A tryptophan sits on a helix at one side of this binding site, with a leucine and a valine nearby. From there the site runs across a sheet to loops studded with arginines. The target is a DUF1795 domain-containing protein from Nocardioides, possibly just one domain of it, and the binder is a 65-residue minibinder. Every structure and binding call here is computed, and none is measured.

Target sequence: MPAGWEVHDRPAEGALLVVREPAGADPPAFRANLVVTAVPVGGLSFRDWQAGSDEILARALEDYLLVDLERLSVGGRPGGRRLAHHAGPRGEALTLEQWVTLVDGVGHTLTATVATGRYDELADLLATAAASWRPDPLGGTGAR

Starting binder: VSEKVFLKWLKQILEVILLIFMYGIDDDDDDDEDSDDLDEIKKKIKEVYKELEEELKNKKFFYDD

Modelled complex:
Amino acid sequence: MPAGWEVHDRPAEGALLVVREPAGADPPAFRANLVVTAVPVGGLSFRDWQAGSDEILARALEDYLLVDLERLSVGGRPGGRRLAHHAGPRGEALTLEQWVTLVDGVGHTLTATVATGRYDELADLLATAAASWRPDPLGGTGAR
Amino acid sequence: VSEKVFLKWLKQILEVILLIFMYGIDDDDDDDEDSDDLDEIKKKIKEVYKELEEELKNKKFFYDD
């Protein structure tokens, strides 16, 4: 995860982690954040999981525009990446970037959200965070 | 896919959206503007949940091909 960002462990049911950029002396109007989730999706295929997720996002997010979908390795496993734009709650332009992988019927998602005007500045930091992210299907199930 | 699995999945995506907005628009000061913004977001989330749940009952989200 990005160095120096705020860490919020299990801040809500179903959310394993939230990481948020520090406020600093001149905080941005929208603070970039990363949300980690793991949700059982039963026997859904990766394709069906992502198609349904995209439809839910398009319904829930104002002015949702899917920009890119690609297959790539996530945590050493087959996965995908989503890039989309949408309007925030105050009408601000936001960019959402997700990295997803499906492991043993559990959908793991890392969701990054930043103000669209700041995406070029933050993109490498987000990609580095995603590259270091290891969805742990065994660690949450009682490795101890 | 069972209806229960889909509803849990829907609820999780909506919860993620709520978290994104809460942490993105956070104001360190406790004032009434933050409370009003959160109430509006929660209201929108509830409306989206009900709309999509109703569409599920009509089988729009099963994608049976």
């Amino acid at each position: 995860m990005p160095a120096g960002w705020e860490v919020h462990d299990r801040p809500a049911e179903g959310a394993l982690l939230v990481v948020r950029e520090p406020a600093g002396a001149d905080p941005p109007a929208f603070r970039a954040n990363l949300v980690v989730t793991a949700v059982p999706v039963g026997g859904l295929s990766f394709r069906d999981w992502q198609a349904g997720s995209d439809e839910i996002l398009a319904r829930a997010l104002e002015d949702y525009l899917l920009v890119d979908l690609e297959r790539l390795s996530v945590g050493g496993r087959p996965g995908g990446r989503r890039l989309a734009h949408h309007a925030g709650p105050r009408g601000e332009a936001l960019t959402l970037e997700q990295w997803v992988t499906l492991v043993d019927g559990v959908g793991h998602t890392l969701t990054a959200t930043v103000a669209t005007g700041r995406y070029d500045e933050l993109a490498d930091l987000l990609a580095t965070a995603a590259a270091s992210w290891r969805p742990d299907p065994l660690g949450g199930t009682g490795a101890r | 896919v069972s209806e229960k699995v889909f509803l849990k999945w829907l609820k999780q995506i909506l919860e993620v959206i709520l978290l994104i907005f809460m942490y993105g628009i956070d104001d360190d000061d406790d004032d009434d503007e933050d409370s009003d913004d959160l109430d509006e977001i929660k209201k929108k989330i509830k409306e989206v949940y009900k709309e999509l749940e109703e569409e599920l009952k009509n089988k729009k989200f099963f994608y049976d091909d």

That tryptophan is the target's W49. The binder's first helix lies against it and continues across the sheet, while its second helix meets the target around I56, R59 and A60. Each design edits the baseline, meaning the best binder so far, and edit positions always belong to the binder.

The first design changes D to G at position 26 and D to Q at position 37. On this prediction, binding is about the same. Binder D26, in the loop after the first helix, gives up salt bridges to the target's R20 and R31. On the second helix, Q37 replaces a salt bridge to target R90 with a hydrogen bond and packing. These charge pairs seem dispensable, perhaps because water competes for them. The baseline stays.

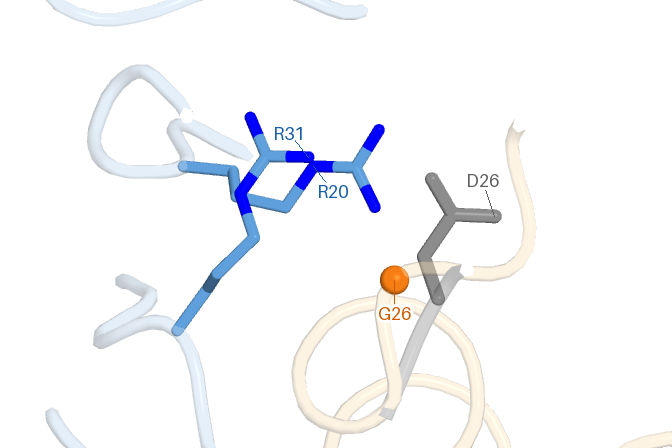
D to G at position 26 beside target R20 and R31, with the old side chain gray, the new one orange and the target's residues blue. Dashes in these pictures mark polar contacts in a single prediction; only those that persist from model to model count as bonds in the text.

Next come F to K at position 21, E to S at position 51 and F to H at position 61. Together they compromise predicted affinity and are dropped. Binder F21 rests against the target's H86, G88 and P89, whereas lysine only grazes A60 and L61. The other edits lose a salt bridge to target R59 and packing against E55. Replacing a well-seated ring with a charge is a plausible cost, but the blame could be shared.

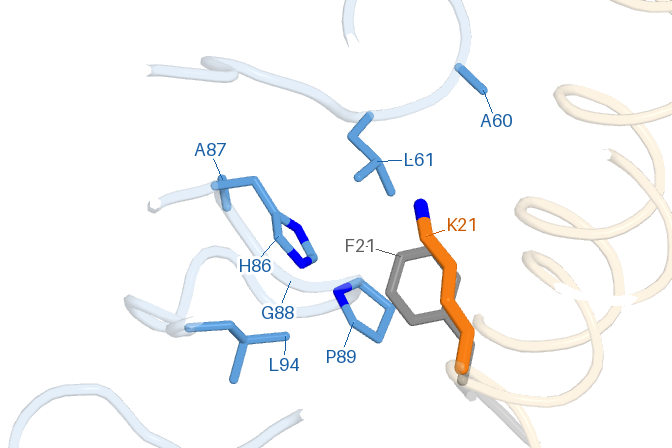
F to K at position 21, with target residues including H86, G88 and P89.

For G to E at position 24, the computed verdict is strongly destabilizing for binding. Binder G24 ends the first helix with a backbone-to-backbone hydrogen bond to target R31. With glutamate there, no reliable bound structure emerges. Such a close approach probably leaves little room for a side chain, even one whose charge complements the nearby arginines. Glycine stays.

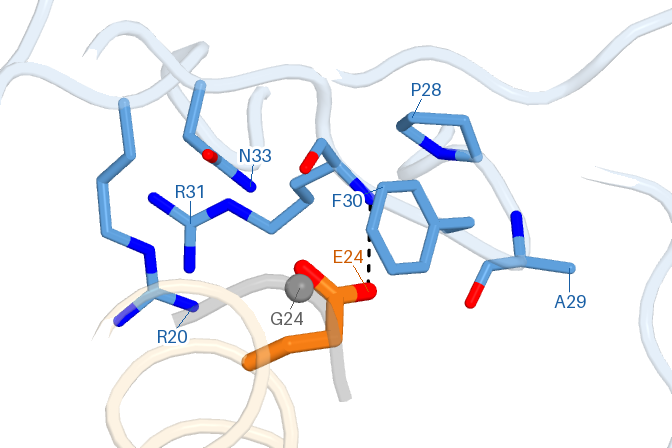
G to E at position 24, near target R20, F30, R31 and N33.

If V to D at position 48 and L to D at position 52 are made, the binder is expected to bind much worse. These neighbors on the second helix cover the target's A60, I56 and R59, and the edited binder cannot be placed with confidence. Aspartate is short, charged and a poor helix former, so it likely suits this largely nonpolar patch badly. Neither edit is kept.

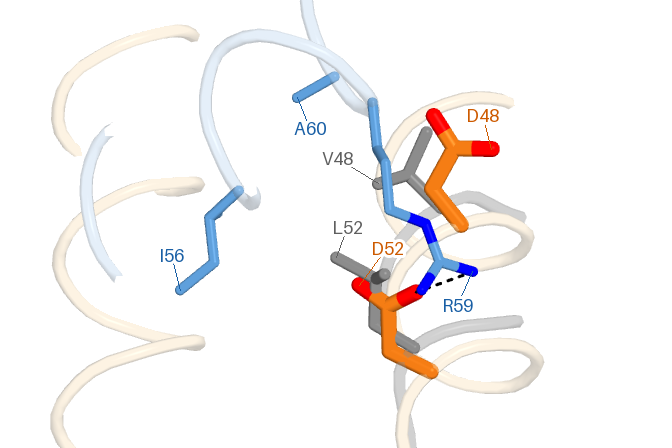
L to D at position 52 and V to D at position 48, facing target I56, R59 and A60.

Another design combines W to M at position 9, V to T at position 16 and L to M at position 52. The prediction is stronger binding. Binder W9 touches the target's L44, W49, G52 and S53 and hydrogen bonds to S53. M9 keeps W49 and G52 and adds V41, while binder V5 picks up L44. T16 holds target V35 but loses T37, and M52 keeps leucine's partners. Flexible methionine may settle more easily than a rigid ring, though no edit is tested alone. All three enter the baseline.

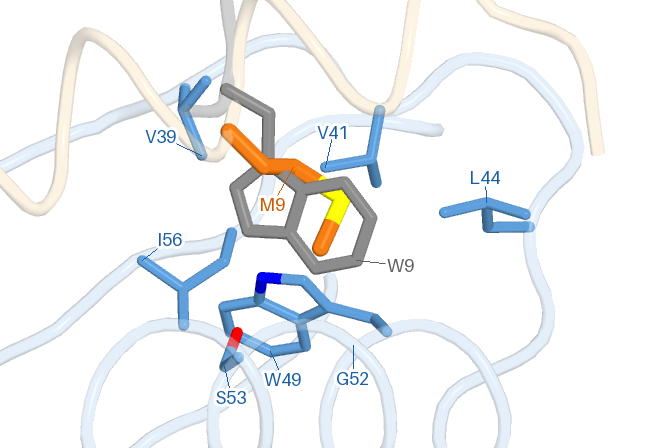
W to M at position 9, among target V41, L44, W49, G52 and S53.

The edit L to R at position 10 lowers predicted affinity. Both side chains reach from the first helix to target I56, and binder F6 and Y23 even gain contacts, so the contacts alone do not explain the loss. One inference is that I56 prefers a compact, nonpolar neighbor to a charged one. Leucine stays.

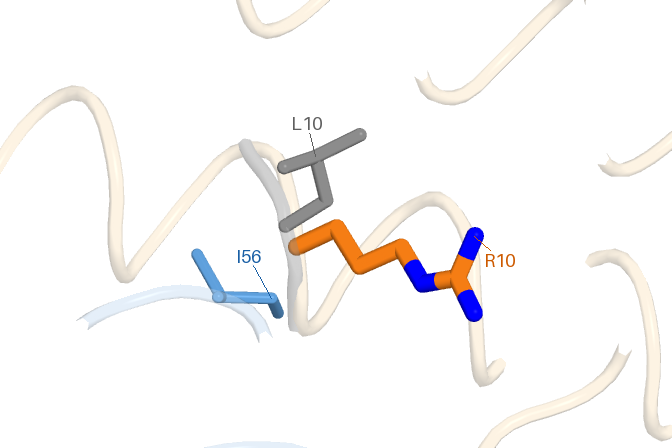
L to R at position 10, next to target I56.

Pairing V to I at position 5 with F to Y at position 6 comes out neutral for modelled binding. Early in the first helix, isoleucine meets the same target V41 and L44 as valine. Tyrosine keeps the ring against target I56 and adds a hydrogen bond to E55, which brings no evident gain. The baseline is unchanged.

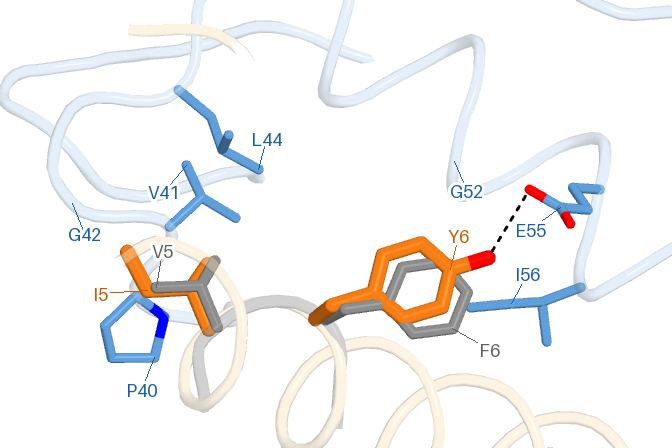
V to I at position 5 and F to Y at position 6, with target V41, L44, E55 and I56.

With I to T at position 20, the binder should bind about equally well, according to the computation. Either residue touches target T113 on the sheet and makes a backbone hydrogen bond to N33. Threonine is branched like isoleucine, and its hydroxyl is probably tolerable among these polar neighbors. The edit is not carried forward.

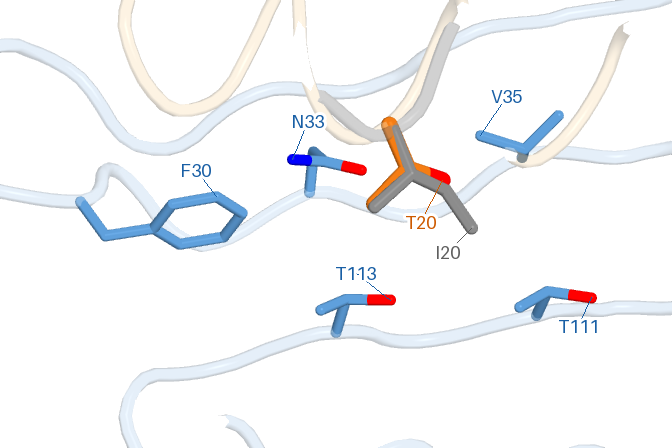
I to T at position 20, over target N33, V35, T111 and T113.

Now take Q to N at position 12 and E to M at position 15. On this prediction, they make binding stronger. Binder N12 gives up packing on target T37, keeps V39 and hydrogen bonds to the backbone of G14 and A38. Where E15 only brushes target E13, M15 lies against A12, G14 and A15 in the same loop. Swapping an acid near another acid for a nonpolar cover makes chemical sense, but either edit could be responsible. Both join the baseline.

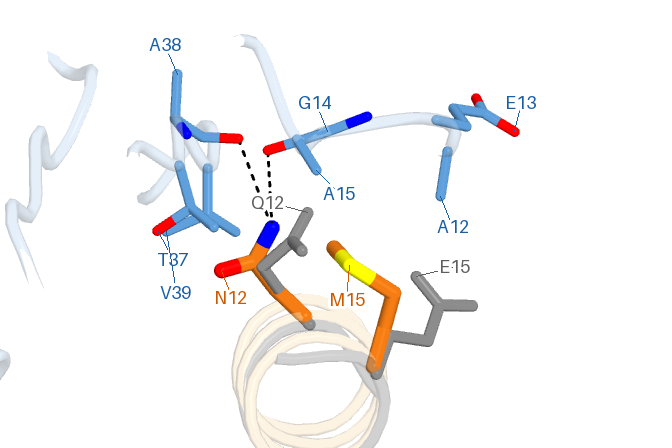
Q to N at position 12 and E to M at position 15, with target A12 through A15 and T37 through V39.

The combination of K to L at position 8, F to V at position 21 and G to E at position 24 sharply compromises predicted affinity, leaving no trustworthy complex. In the baseline, K8 hardly reaches target V39 and P40, while F21 sits against L61, H86 and P89. Glutamate at 24 is enough to cause such a loss alone, so this says little about the other two edits. All are dropped.

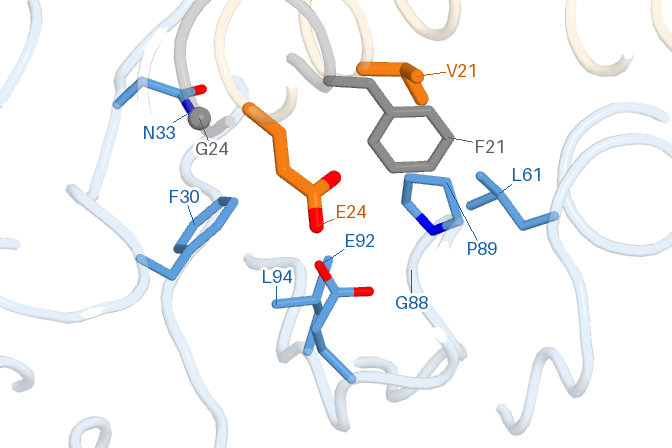
G to E at position 24 and F to V at position 21, near target F30, N33, L61 and P89.

Taken alone, V to I at position 5 gets a computed verdict of neutral. Isoleucine keeps target V41 but here loses L44. The extra carbon apparently finds nothing useful to fill, and valine stays.

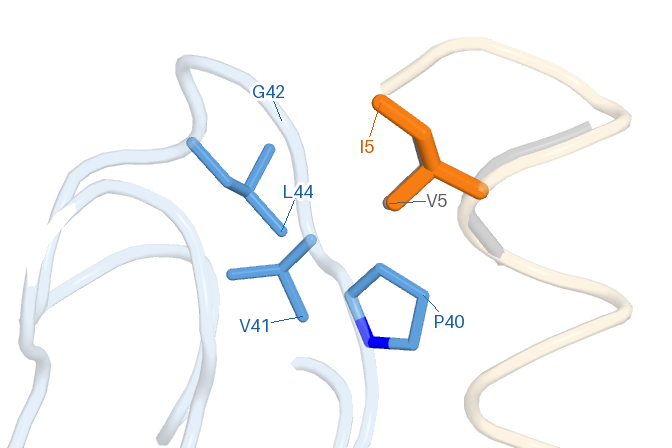
V to I at position 5, beside target V41 and L44.

If V to M at position 1 is made, the binder is predicted to bind better. Both residues touch target L44 from the binder's tip, and far away, binder D26 loses a hydrogen bond with target R20. The contacts offer no clear explanation, though a longer side chain may cover L44 more fully. M1 becomes part of the baseline.

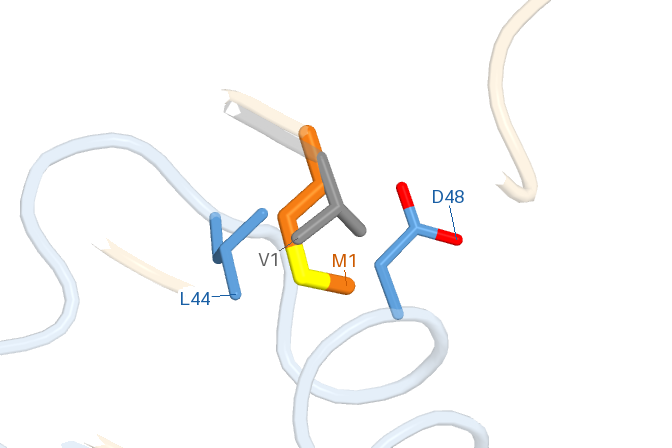
V to M at position 1, with target L44 and D48.

A further design makes I to T at position 20, D to E at position 28 and D to T at position 37. Predicted binding is little different. T20 preserves the contacts with target N33 and T113, and loop position 28 has no steady partner either way. T37 loses the salt bridge to target R90, again suggesting that this pair is optional. The baseline stands.

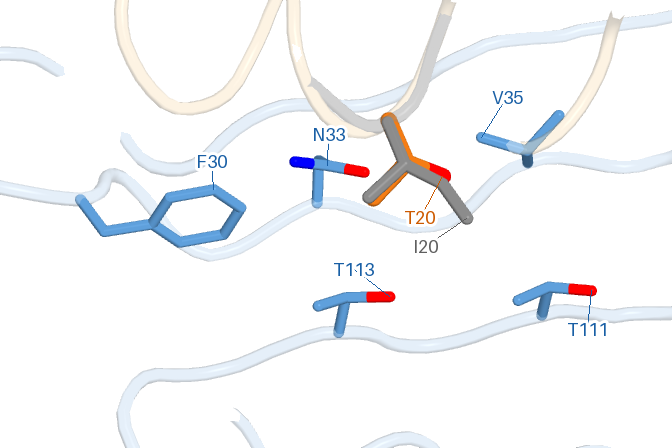
I to T at position 20, shown with target F30, N33, V35 and T113.

Changing I to R at position 17, G to V at position 24 and M to A at position 52 severely cuts expected affinity, and no convincing bound arrangement appears. Each edit has a possible cost. Arginine puts a charge where binder I17 meets target L61, valine crowds the backbone approach to R31, and alanine removes most of the side chain covering I56 and R59. Their effects cannot be separated, and none is kept.

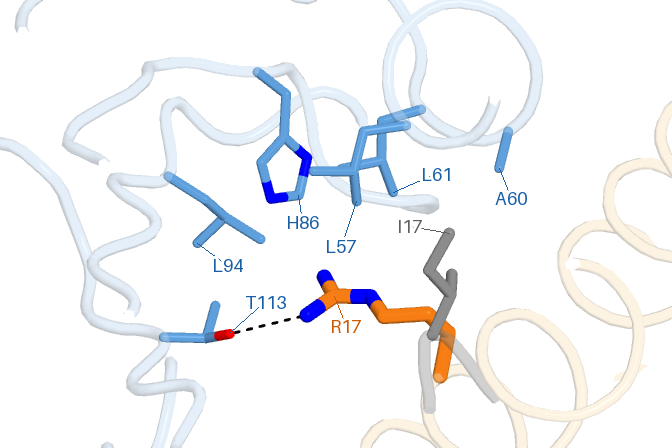
I to R at position 17, among target L57, A60, L61, H86 and L94.

For L to G at position 10, I to V at position 20 and D to P at position 30, the modelled verdict is destabilizing. Glycine nearly loses touch with target I56 and may also loosen the first helix. V20 retains the contacts with target N33 and T113, and position 30 has no lasting contact before or after. Position 10 is the likeliest culprit, though it is not isolated here. The baseline holds.

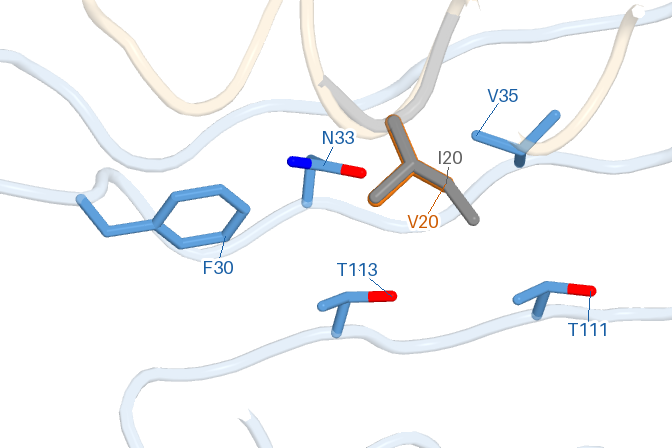
I to V at position 20, facing target N33, V35 and T113.

With M to W at position 52, the binder is expected to bind much worse. Tryptophan still touches target I56 and R59 and adds E55, while binder D28 gains a salt bridge to R31. Those contacts do not account for the drop. The bulky ring may disturb how the helices sit together, and methionine stays.

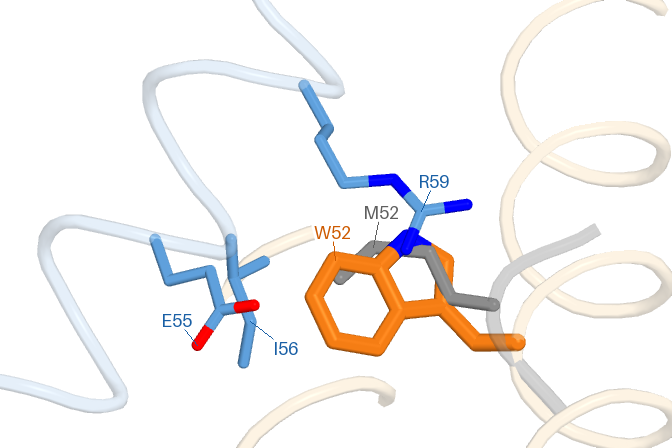
M to W at position 52, against target E55, I56 and R59.

Next are N to T at position 12 and F to D at position 61. On this prediction, binding is essentially unchanged. Binder T12 trades the hydrogen bond to target A38's backbone for packing on T37 and keeps V39. In the binder's tail, D61 lets go of target E55. Neither lost contact appears essential, and the edits are left behind.

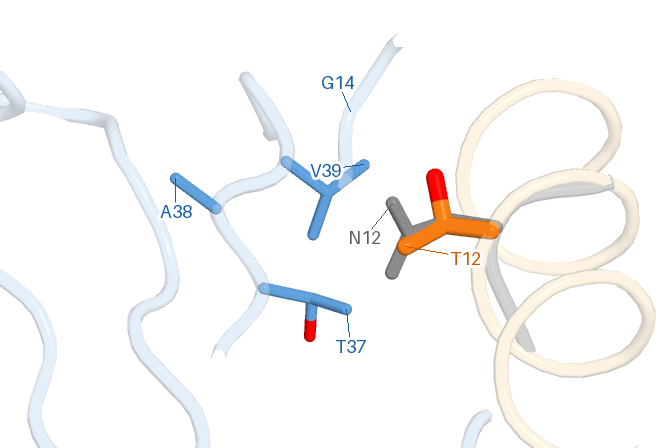
N to T at position 12, with target G14, T37, A38 and V39.

Made alone on the current baseline, I to T at position 20 spares predicted affinity. The contacts with target N33 and T113 persist, while binder T16 shifts from target T37 to T111. The sheet seems to accept either branched side chain, and isoleucine stays.

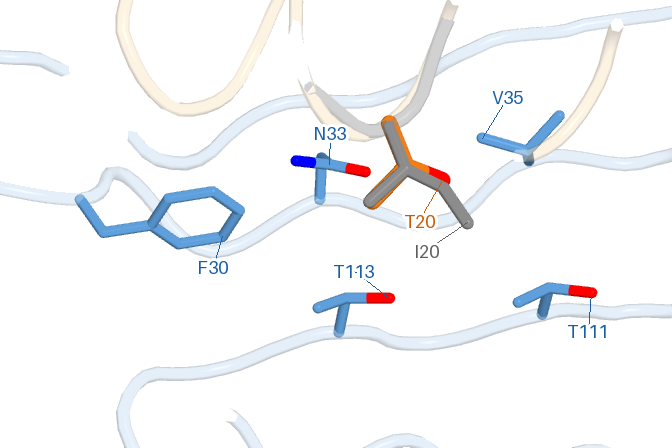
I to T at position 20, near target N33, T111 and T113.

The best design is therefore the baseline carrying M1, M9, N12, M15, T16 and M52. It has a confidently modelled interface and is predicted to bind far better than the starting binder.

Final binder: MSEKVFLKMLKNILMTILLIFMYGIDDDDDDDEDSDDLDEIKKKIKEVYKEMEEELKNKKFFYDD

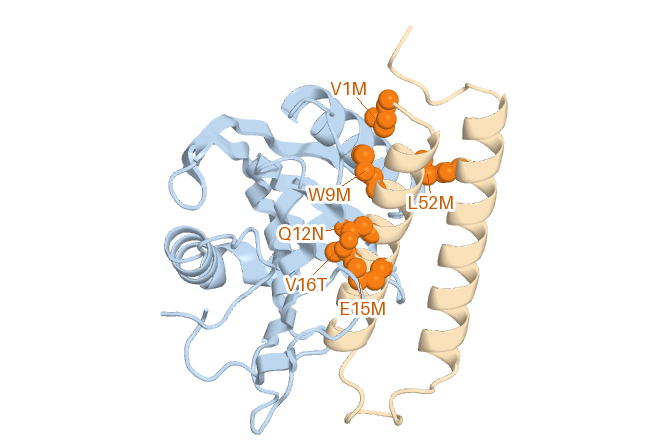
The final complex, with the target pale blue, the binder pale orange and side chains that differ from the start as orange spheres.

For this target, the predictions favor nonpolar side chains of moderate size along both binder helices. Methionine at position 1 suits target L44, and methionines at 9 and 15 cover W49 and the loop around G14, although those two arrive with other edits. Target I56 is best served by leucine at 10 and methionine at 52. Binder I13, I17, F21, Y23 and V48 also carry the modelled interface, but none is varied alone.

The predictions also favor glycine at 24, where the backbones meet. There is more freedom over the sheet, where position 12 accepts asparagine or threonine and position 20 isoleucine or threonine, and the salt bridges from 26 and 37 look optional. The things to avoid are a side chain at 24, arginine at 10, tryptophan at 52 and, less certainly, charged or very small replacements for the nonpolar residues facing target I56, A60, L61 and P89.